A seminar walk through a minibinder for a Streptomyces FUSC family protein

Our target today is a FUSC family protein from Streptomyces, and the stretch we work with may be only one domain of it. The binder is a 92-residue minibinder. Every structure and every verdict on binding here is computed, not measured, so whether any of these designs really binds is unknown.

Target sequence: MTRSPEPQVASARRQLEALLEDLGRRGTTPPDPSVRAQLSCLRTLLSLMEADAHLGTPGQRLSLLRRARAHARTTTVLTAHLLNEATHPR

Starting binder design: MKKKKIIKEAEKYIDEAGKAIGNPEAAKRLKALLKKANLKIIKVFVKVIKASGLRLLKLLLLLISYDYKPKTPETKKKDKKIRKNLEKALKK

Predicted complex (target, then binder):
Amino acid sequence: MTRSPEPQVASARRQLEALLEDLGRRGTTPPDPSVRAQLSCLRTLLSLMEADAHLGTPGQRLSLLRRARAHARTTTVLTAHLLNEATHPR
Amino acid sequence: MKKKKIIKEAEKYIDEAGKAIGNPEAAKRLKALLKKANLKIIKVFVKVIKASGLRLLKLLLLLISYDYKPKTPETKKKDKKIRKNLEKALKK
């Protein structure tokens, strides 16, 4: 009787997953800092989507939110560096 | 033309979410990051926000606002409040 999650949310999540796989599979050398920041930001979004849509236990949801926080912290550090370089070049 | 339109749509959502959480600086930081992104990334970002709603974007901005500035008395106070809100969200 329970229907599947909203098709639009599931479709968007799959596209985000595909994008992250494509961007994350390249090479052994990390991408430049702005691309790394973009990846971390998208991973934060994905973790939040999974936590928000998850049908599992509260513990699984908390684990997903902790992952989101870790990715967000990486995003914050990298964007602070990028903005600092733009405003204080030397 | 279509590139400019979707970028502006993304920026509109980011500004709305930043205003809603009372942190326009977090919105500025995310917009700066997205301006460096290619169109494919921006399209997926907009699709995710349209499907999931502004709440998801508000959560993203709250998380990336955490501890991103040099510690002053004012930013420490704001960071404590954000931290408490995040801890509340994590318990739910």

The starting design lays helices 2, 3 and 4 against a helical surface of the target, with a lighter touch from helix 5. In helix 2, binder L33 sits over target A37, Q38 and C41, and binder R29 reaches target L83. Along helix 3, binder K40 forms a salt bridge with target D22, V44 covers target L16 and L19, K47 hydrogen-bonds to target S11, and A51 meets target Q8 and V9. Helix 4 brings a largely greasy row: binder L56, L59, L60 and L63 lie over target residues that include L45, L48 and A72, while binder R55 pairs with target D52. This design is our first reference. Each trial changes the current reference, and a variant replaces it only if it is predicted to be better.

1. Trial 1 makes three substitutions, A51Q, L90V and K91R. The variant is predicted to bind about as well as the reference, which stays. In helix 3, Q51 keeps the alanine's contacts with target Q8 and V9 and adds A12. In helix 5, V90 gives up target L62 but gains a backbone hydrogen bond to target R61. R91 only grazes that same arginine, where K91 had no lasting contact. One inference is that these small gains and losses roughly cancel.

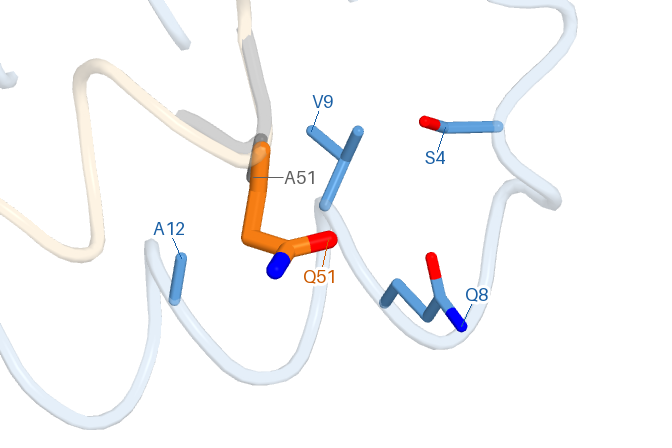
Close-up of A51Q near target S4, Q8, V9 and A12, with the old side chain gray, the new one orange and the target's residues blue. These views use one predicted model apiece and draw its polar contacts as dashes; some don't hold up in repeat predictions, and the text doesn't count them.

2. Trial 2 combines L30M, A51Y and D67Q. Again the modelled interface is essentially unchanged, and the reference stays. M30, in helix 2, now rests against target C41, which L30 only brushed. Y51 meets the same target Q8 and V9 as the alanine did, so its extra size brings no new partner. Q67, late in helix 4, touches target T76 as lightly as D67 did. Elsewhere, contacts with target L82 and L83 appear while others with Q38, L42 and L45 fade, which may explain the level result.

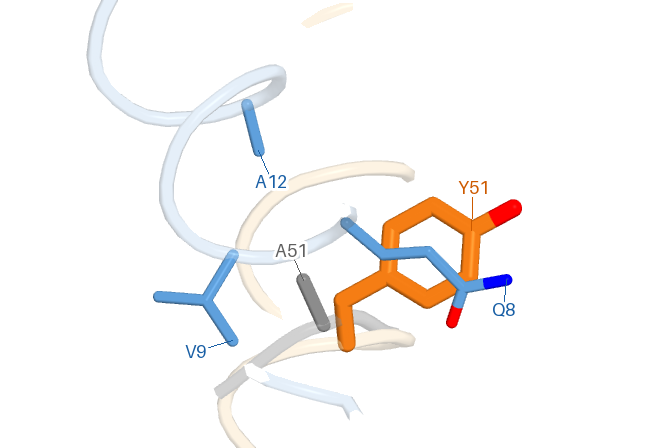
Close-up of A51Y near target Q8, V9 and A12.

3. Trial 3 makes four substitutions, I6A, L56A, L63M and Y66L. This one is a poorer predicted binder, so the reference stays. I6 in helix 1 has no lasting target contact before or after. In helix 4, L56 covers target L45, L48 and M49, and A56 barely reaches them. M63 keeps all the contacts of L63, while L66 loses the tyrosine's hydrogen bond to target R69. The shortened side chain at 56 is a reasonable suspect, since alanine offers much less apolar surface, but the trial cannot separate it from Y66L.

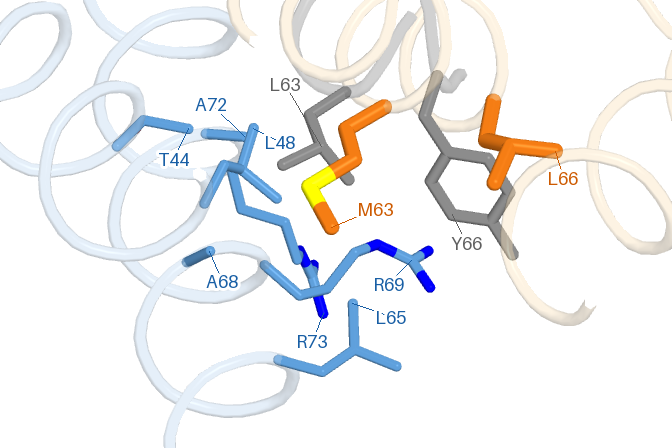
Close-up of L63M and Y66L near target T44, L48, L65, A68, R69, A72 and R73.

4. Trial 4 is a single substitution, I41V, in helix 3. The modelled interface improves, and this variant becomes the new reference. I41 packs against target L19, L23 and L42; V41, one carbon smaller, holds on to L19 alone. Away from the site, binder A32 picks up target L83. Fewer direct contacts and a better prediction do not obviously go together, and the contact list does not explain the gain.

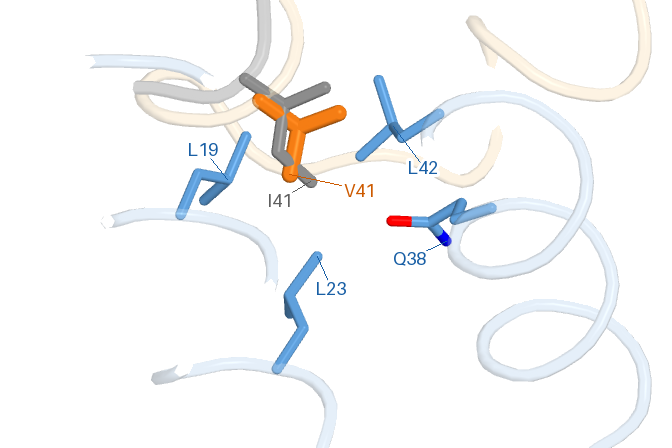
Close-up of I41V near target L19, L23, Q38 and L42.

5. Trial 5 brings R29L, L59I and L63M. The result is a better predicted binder and the next reference. In helix 2, L29 lies against target T76, T79, A80 and L83, covering the arginine's partners and one more. In helix 4, I59 stays on target L48, and M63 swaps L48 for R69 while keeping A68 and A72. A likely contribution is the uncharged leucine at 29, which suits a mostly apolar patch better than a charge would, though the three changes arrive together.

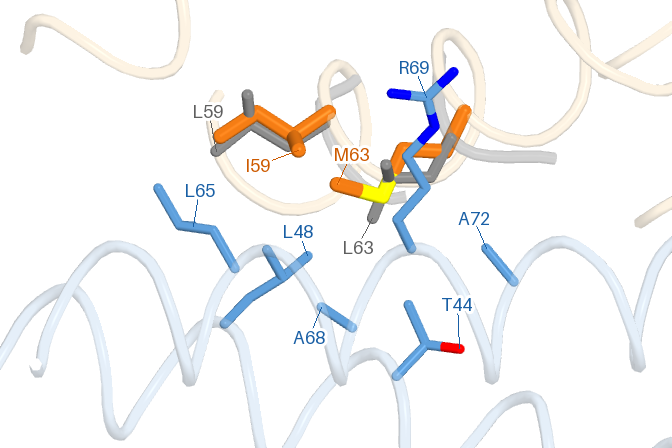
Close-up of L63M and L59I near target T44, L48, L65, A68, R69 and A72.

6. Trial 6 takes V44T, K47T and A51M, all in helix 3. It comes out level with the reference, which is kept. T44 holds target L16 and L19 and adds Q15. T47 is much shorter than the lysine, loses target S11 and only skims A12 and Q15. M51 keeps Q8 and V9 and gains A12. Perhaps the additions at 44 and 51 make up for what is lost at 47.

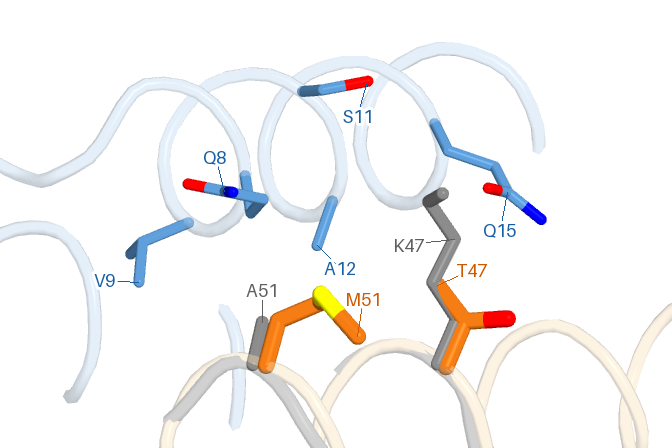
Close-up of A51M and K47T near target Q8, V9, S11, A12 and Q15.

7. Trial 7 has four substitutions, K36L, F45L, S52T and Y66L. The modelled interface improves, and the variant is carried forward as the reference. At the end of helix 2, K36 only skims target S34, Q38 and L82, whereas L36 settles on L82. L45 touches target L45 more lightly than the phenylalanine did, T52 has no lasting contact, and L66 still lies on target R69. In the loop, N38 gains a backbone hydrogen bond to target Q38. Leucine against leucine at 36 is a plausible help, but nothing here isolates it.

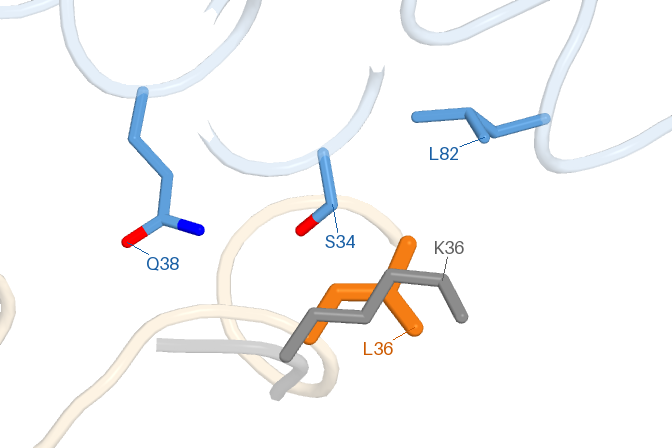
Close-up of K36L near target S34, Q38 and L82.

8. Trial 8 tests V44L, R55M and L66I. It is a poorer predicted binder, and the reference holds. L44 keeps target Q15, L16 and L19, and I66 keeps target R69. The clear change is in helix 4, where R55 has a salt bridge with target D52 and M55 barely touches it. Methionine carries no charge to pair with the aspartate, which may account for part of the drop. Binder K40 also loses its salt bridge with target D22.

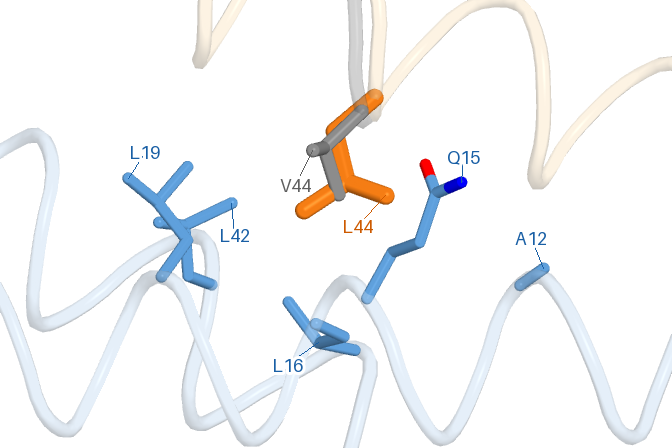
Close-up of V44L near target A12, Q15, L16, L19 and L42.

9. Trial 9 combines N38L, K47H, L60Y and K91D. The modelled interface deteriorates, so the reference stays. L38 keeps the backbone hydrogen bond to target Q38, which does not depend on the side chain. H47 loses the lysine's hydrogen bond to target S11 and only grazes A12 and Q15. In helix 4, Y60 gives up target L45 but gains C41, A72 and a hydrogen bond to T75. D91 touches target R61 as faintly as K91 did. With contacts both won and lost, the list does not show which change does the harm.

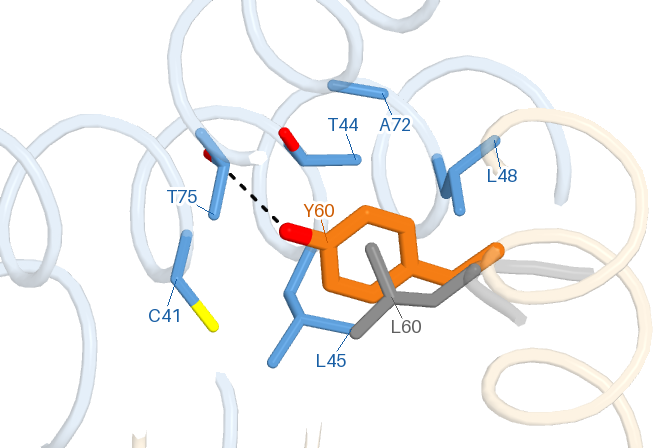
Close-up of L60Y near target C41, T44, L45, L48, A72 and T75.

10. Trial 10 is A32V alone, in helix 2. The prediction hardly moves, and the reference is retained. A32 rests on target L83; V32 does too, and its larger side chain also reaches T79. Binder L33 regains target Q38. The added apolar contact seems too modest to shift the balance.

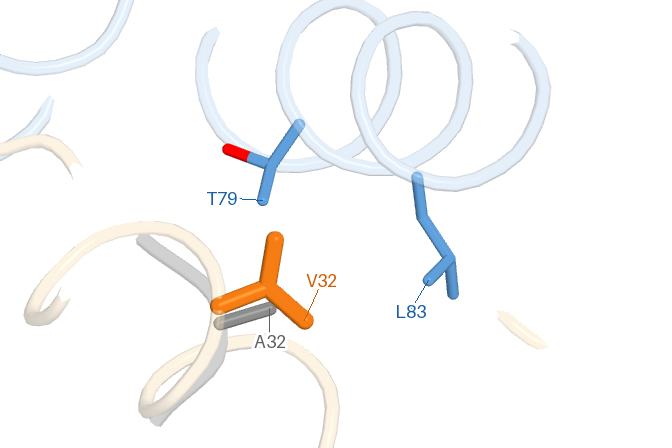
Close-up of A32V near target T79 and L83.

11. Trial 11 makes L29Y, L33V and I59L. This is a far poorer predicted binder, and the reference stays. Y29 keeps target T76 and T79 and hydrogen-bonds to the backbone of T76, but loses A80. V33, shorter than leucine, keeps target T79 and drops A37 and C41. L59 still covers target L48. The lost apolar reach at 33 may matter, although the trial does not separate it from the tyrosine at 29.

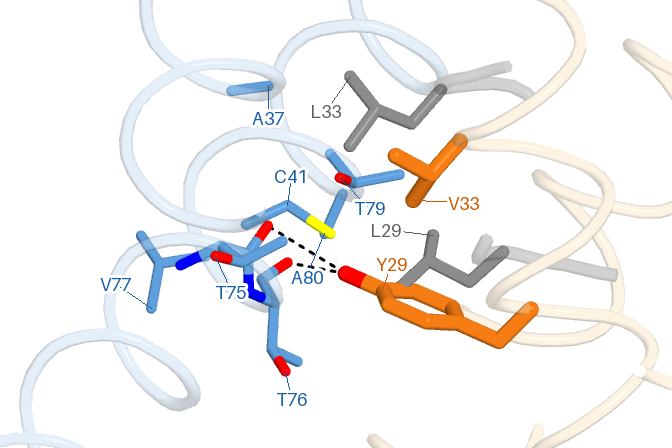
Close-up of L29Y and L33V near target A37, C41, T75, T76, V77, T79 and A80.

12. Trial 12 returns to helix 3 with V41T by itself. It is predicted to be on a par with the reference, which remains. V41 packs against target L19, Q38 and L42. T41 loses L19, keeps the other two and adds a hydrogen bond to Q38. The two side chains are close in size, and the new polar contact may offset the lost apolar one.

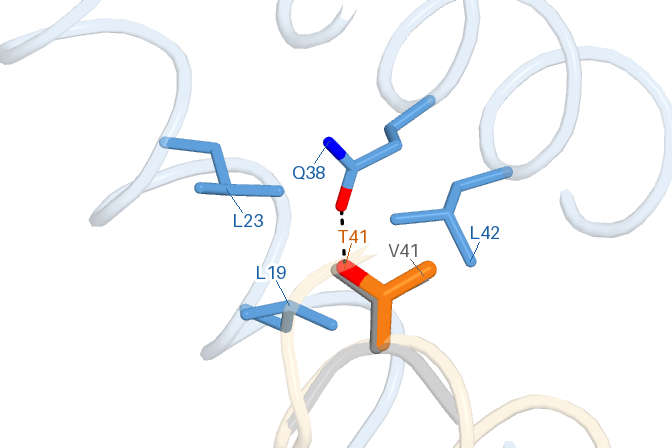
Close-up of V41T near target L19, L23, Q38 and L42.

13. Trial 13 is another single substitution, I59T, in helix 4. The variant is a poorer predicted binder, and the reference stays. Both side chains pack against target L48, so the contact survives in name. Threonine, however, puts a polar hydroxyl group beside a leucine, and that is a likely reason for the loss. The salt bridge between binder K40 and target D22 also disappears.

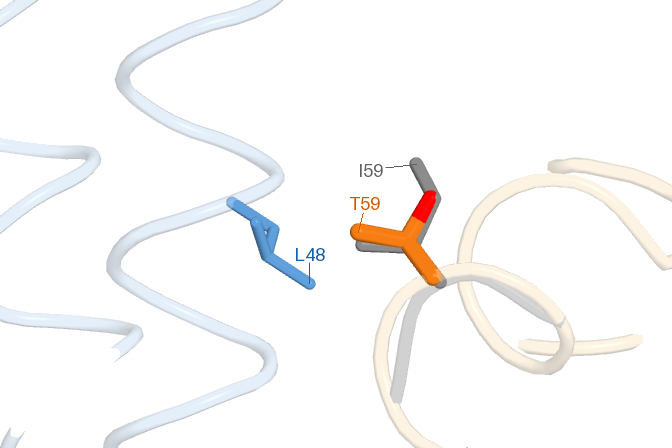
Close-up of I59T near target L48.

14. Trial 14 combines A37T, L45F, K47L and V48F. The modelled interface deteriorates, and the reference is kept. T37 stays on target Q38. F45 packs more firmly on target L45, and F48 adds L45 to its contact with M49. L47 keeps A12 and Q15 but loses S11 and the lysine's hydrogen bond to it. Binder K40 loses its salt bridge with target D22 as well. More aromatic contact does not bring a better prediction here, and the contacts do not settle why.

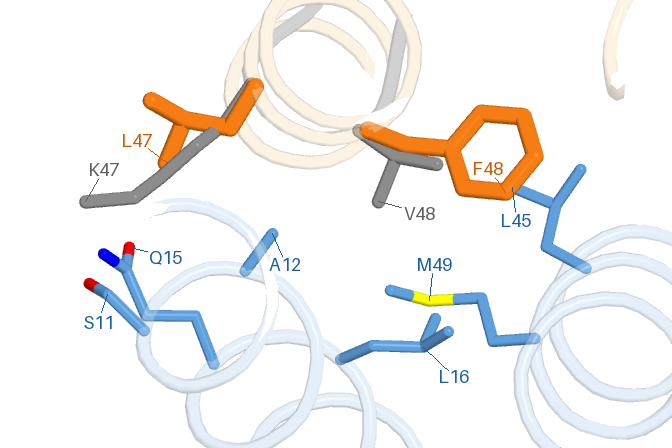
Close-up of K47L and V48F near target S11, A12, Q15, L16, L45 and M49.

15. Trial 15 tries L29D, A37F, A51I and D67L. It is a far poorer predicted binder, so the reference stays. D29 exchanges target T76, T79 and A80 for L83. F37 adds target A37 and C41 to Q38, and I51 keeps Q8 and V9. L67 still packs on target R73 and T76 but loses the aspartate's salt bridge with R69. Charge is the probable theme: one is placed in an apolar patch at 29, and one is removed beside an arginine at 67.

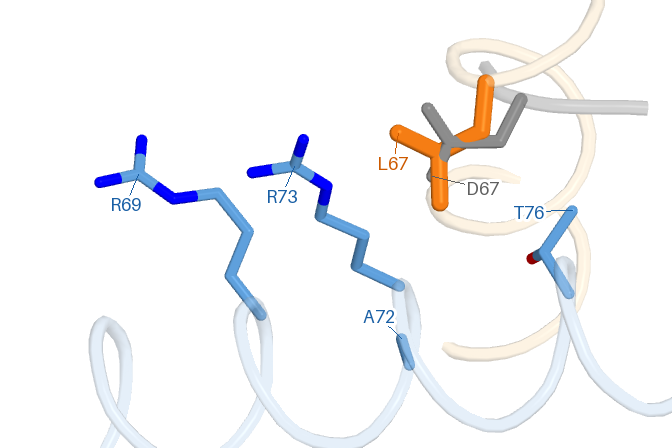
Close-up of D67L near target R69, A72, R73 and T76.

16. Trial 16 is Y68H alone, in the loop after helix 4. The prediction is about the same, and the reference is unchanged. Y68 packs on target T76 and A80; H68 keeps only T76. Binder D67 gains a salt bridge with target R73, while K40 loses both L19 and its salt bridge with D22. These shifts may balance out.

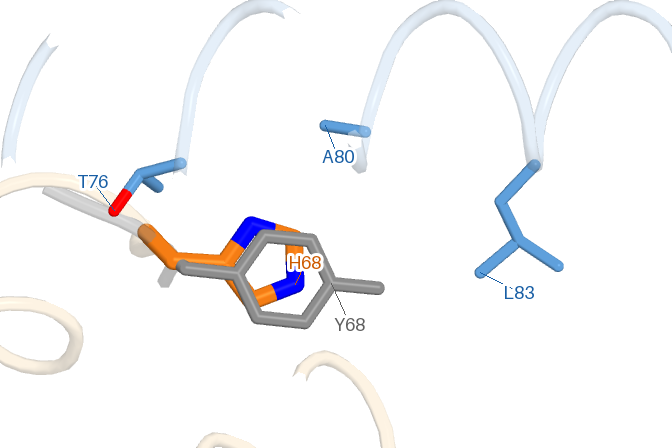
Close-up of Y68H near target T76, A80 and L83.

That was the last trial, and the overall best is the variant from trial 7. It carries I41V from trial 4, R29L, L59I and L63M from trial 5, and K36L, F45L, S52T and Y66L from trial 7. It is a far better predicted binder than the starting design, and its interface is modelled with confidence.

Final binder design: MKKKKIIKEAEKYIDEAGKAIGNPEAAKLLKALLKLANLKVIKVLVKVIKATGLRLLKILLLMISLDYKPKTPETKKKDKKIRKNLEKALKK

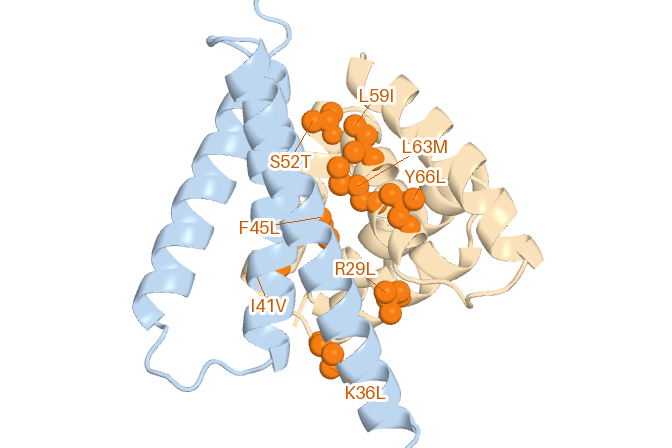
The whole final complex, with the target pale blue, the binder pale orange and the side chains that differ from the start shown as orange spheres.

So what does this target want from a binder? The predictions favor an apolar face on helix 2, with leucines at 29, 33 and 36 against target residues such as A37, C41, T79 and L82. Tyrosine or aspartate at 29, and valine at 33, appear only in much poorer combinations. In helix 3, position 41 suits a small branched side chain, valine or threonine. Position 51 tolerates glutamine, tyrosine or methionine with little change. In helix 4, position 59 calls for an apolar side chain over target L48; the threonine swap, tested alone, is the clearest warning. Leucine at 56 is worth keeping, though its case rests on a mixed trial.

Charge pays where it has a partner. The predictions lean toward arginine at 55 facing target D52 and aspartate at 67 near target R69 and R73, again from combined changes. Lysine at 47 can reach target S11, but threonine there was part of a level result, so that hydrogen bond may not be essential. What to avoid is an unpaired charge in the apolar patch, a polar group against target L48, and the assumption that a bigger side chain or a longer list of contacts means a better binder.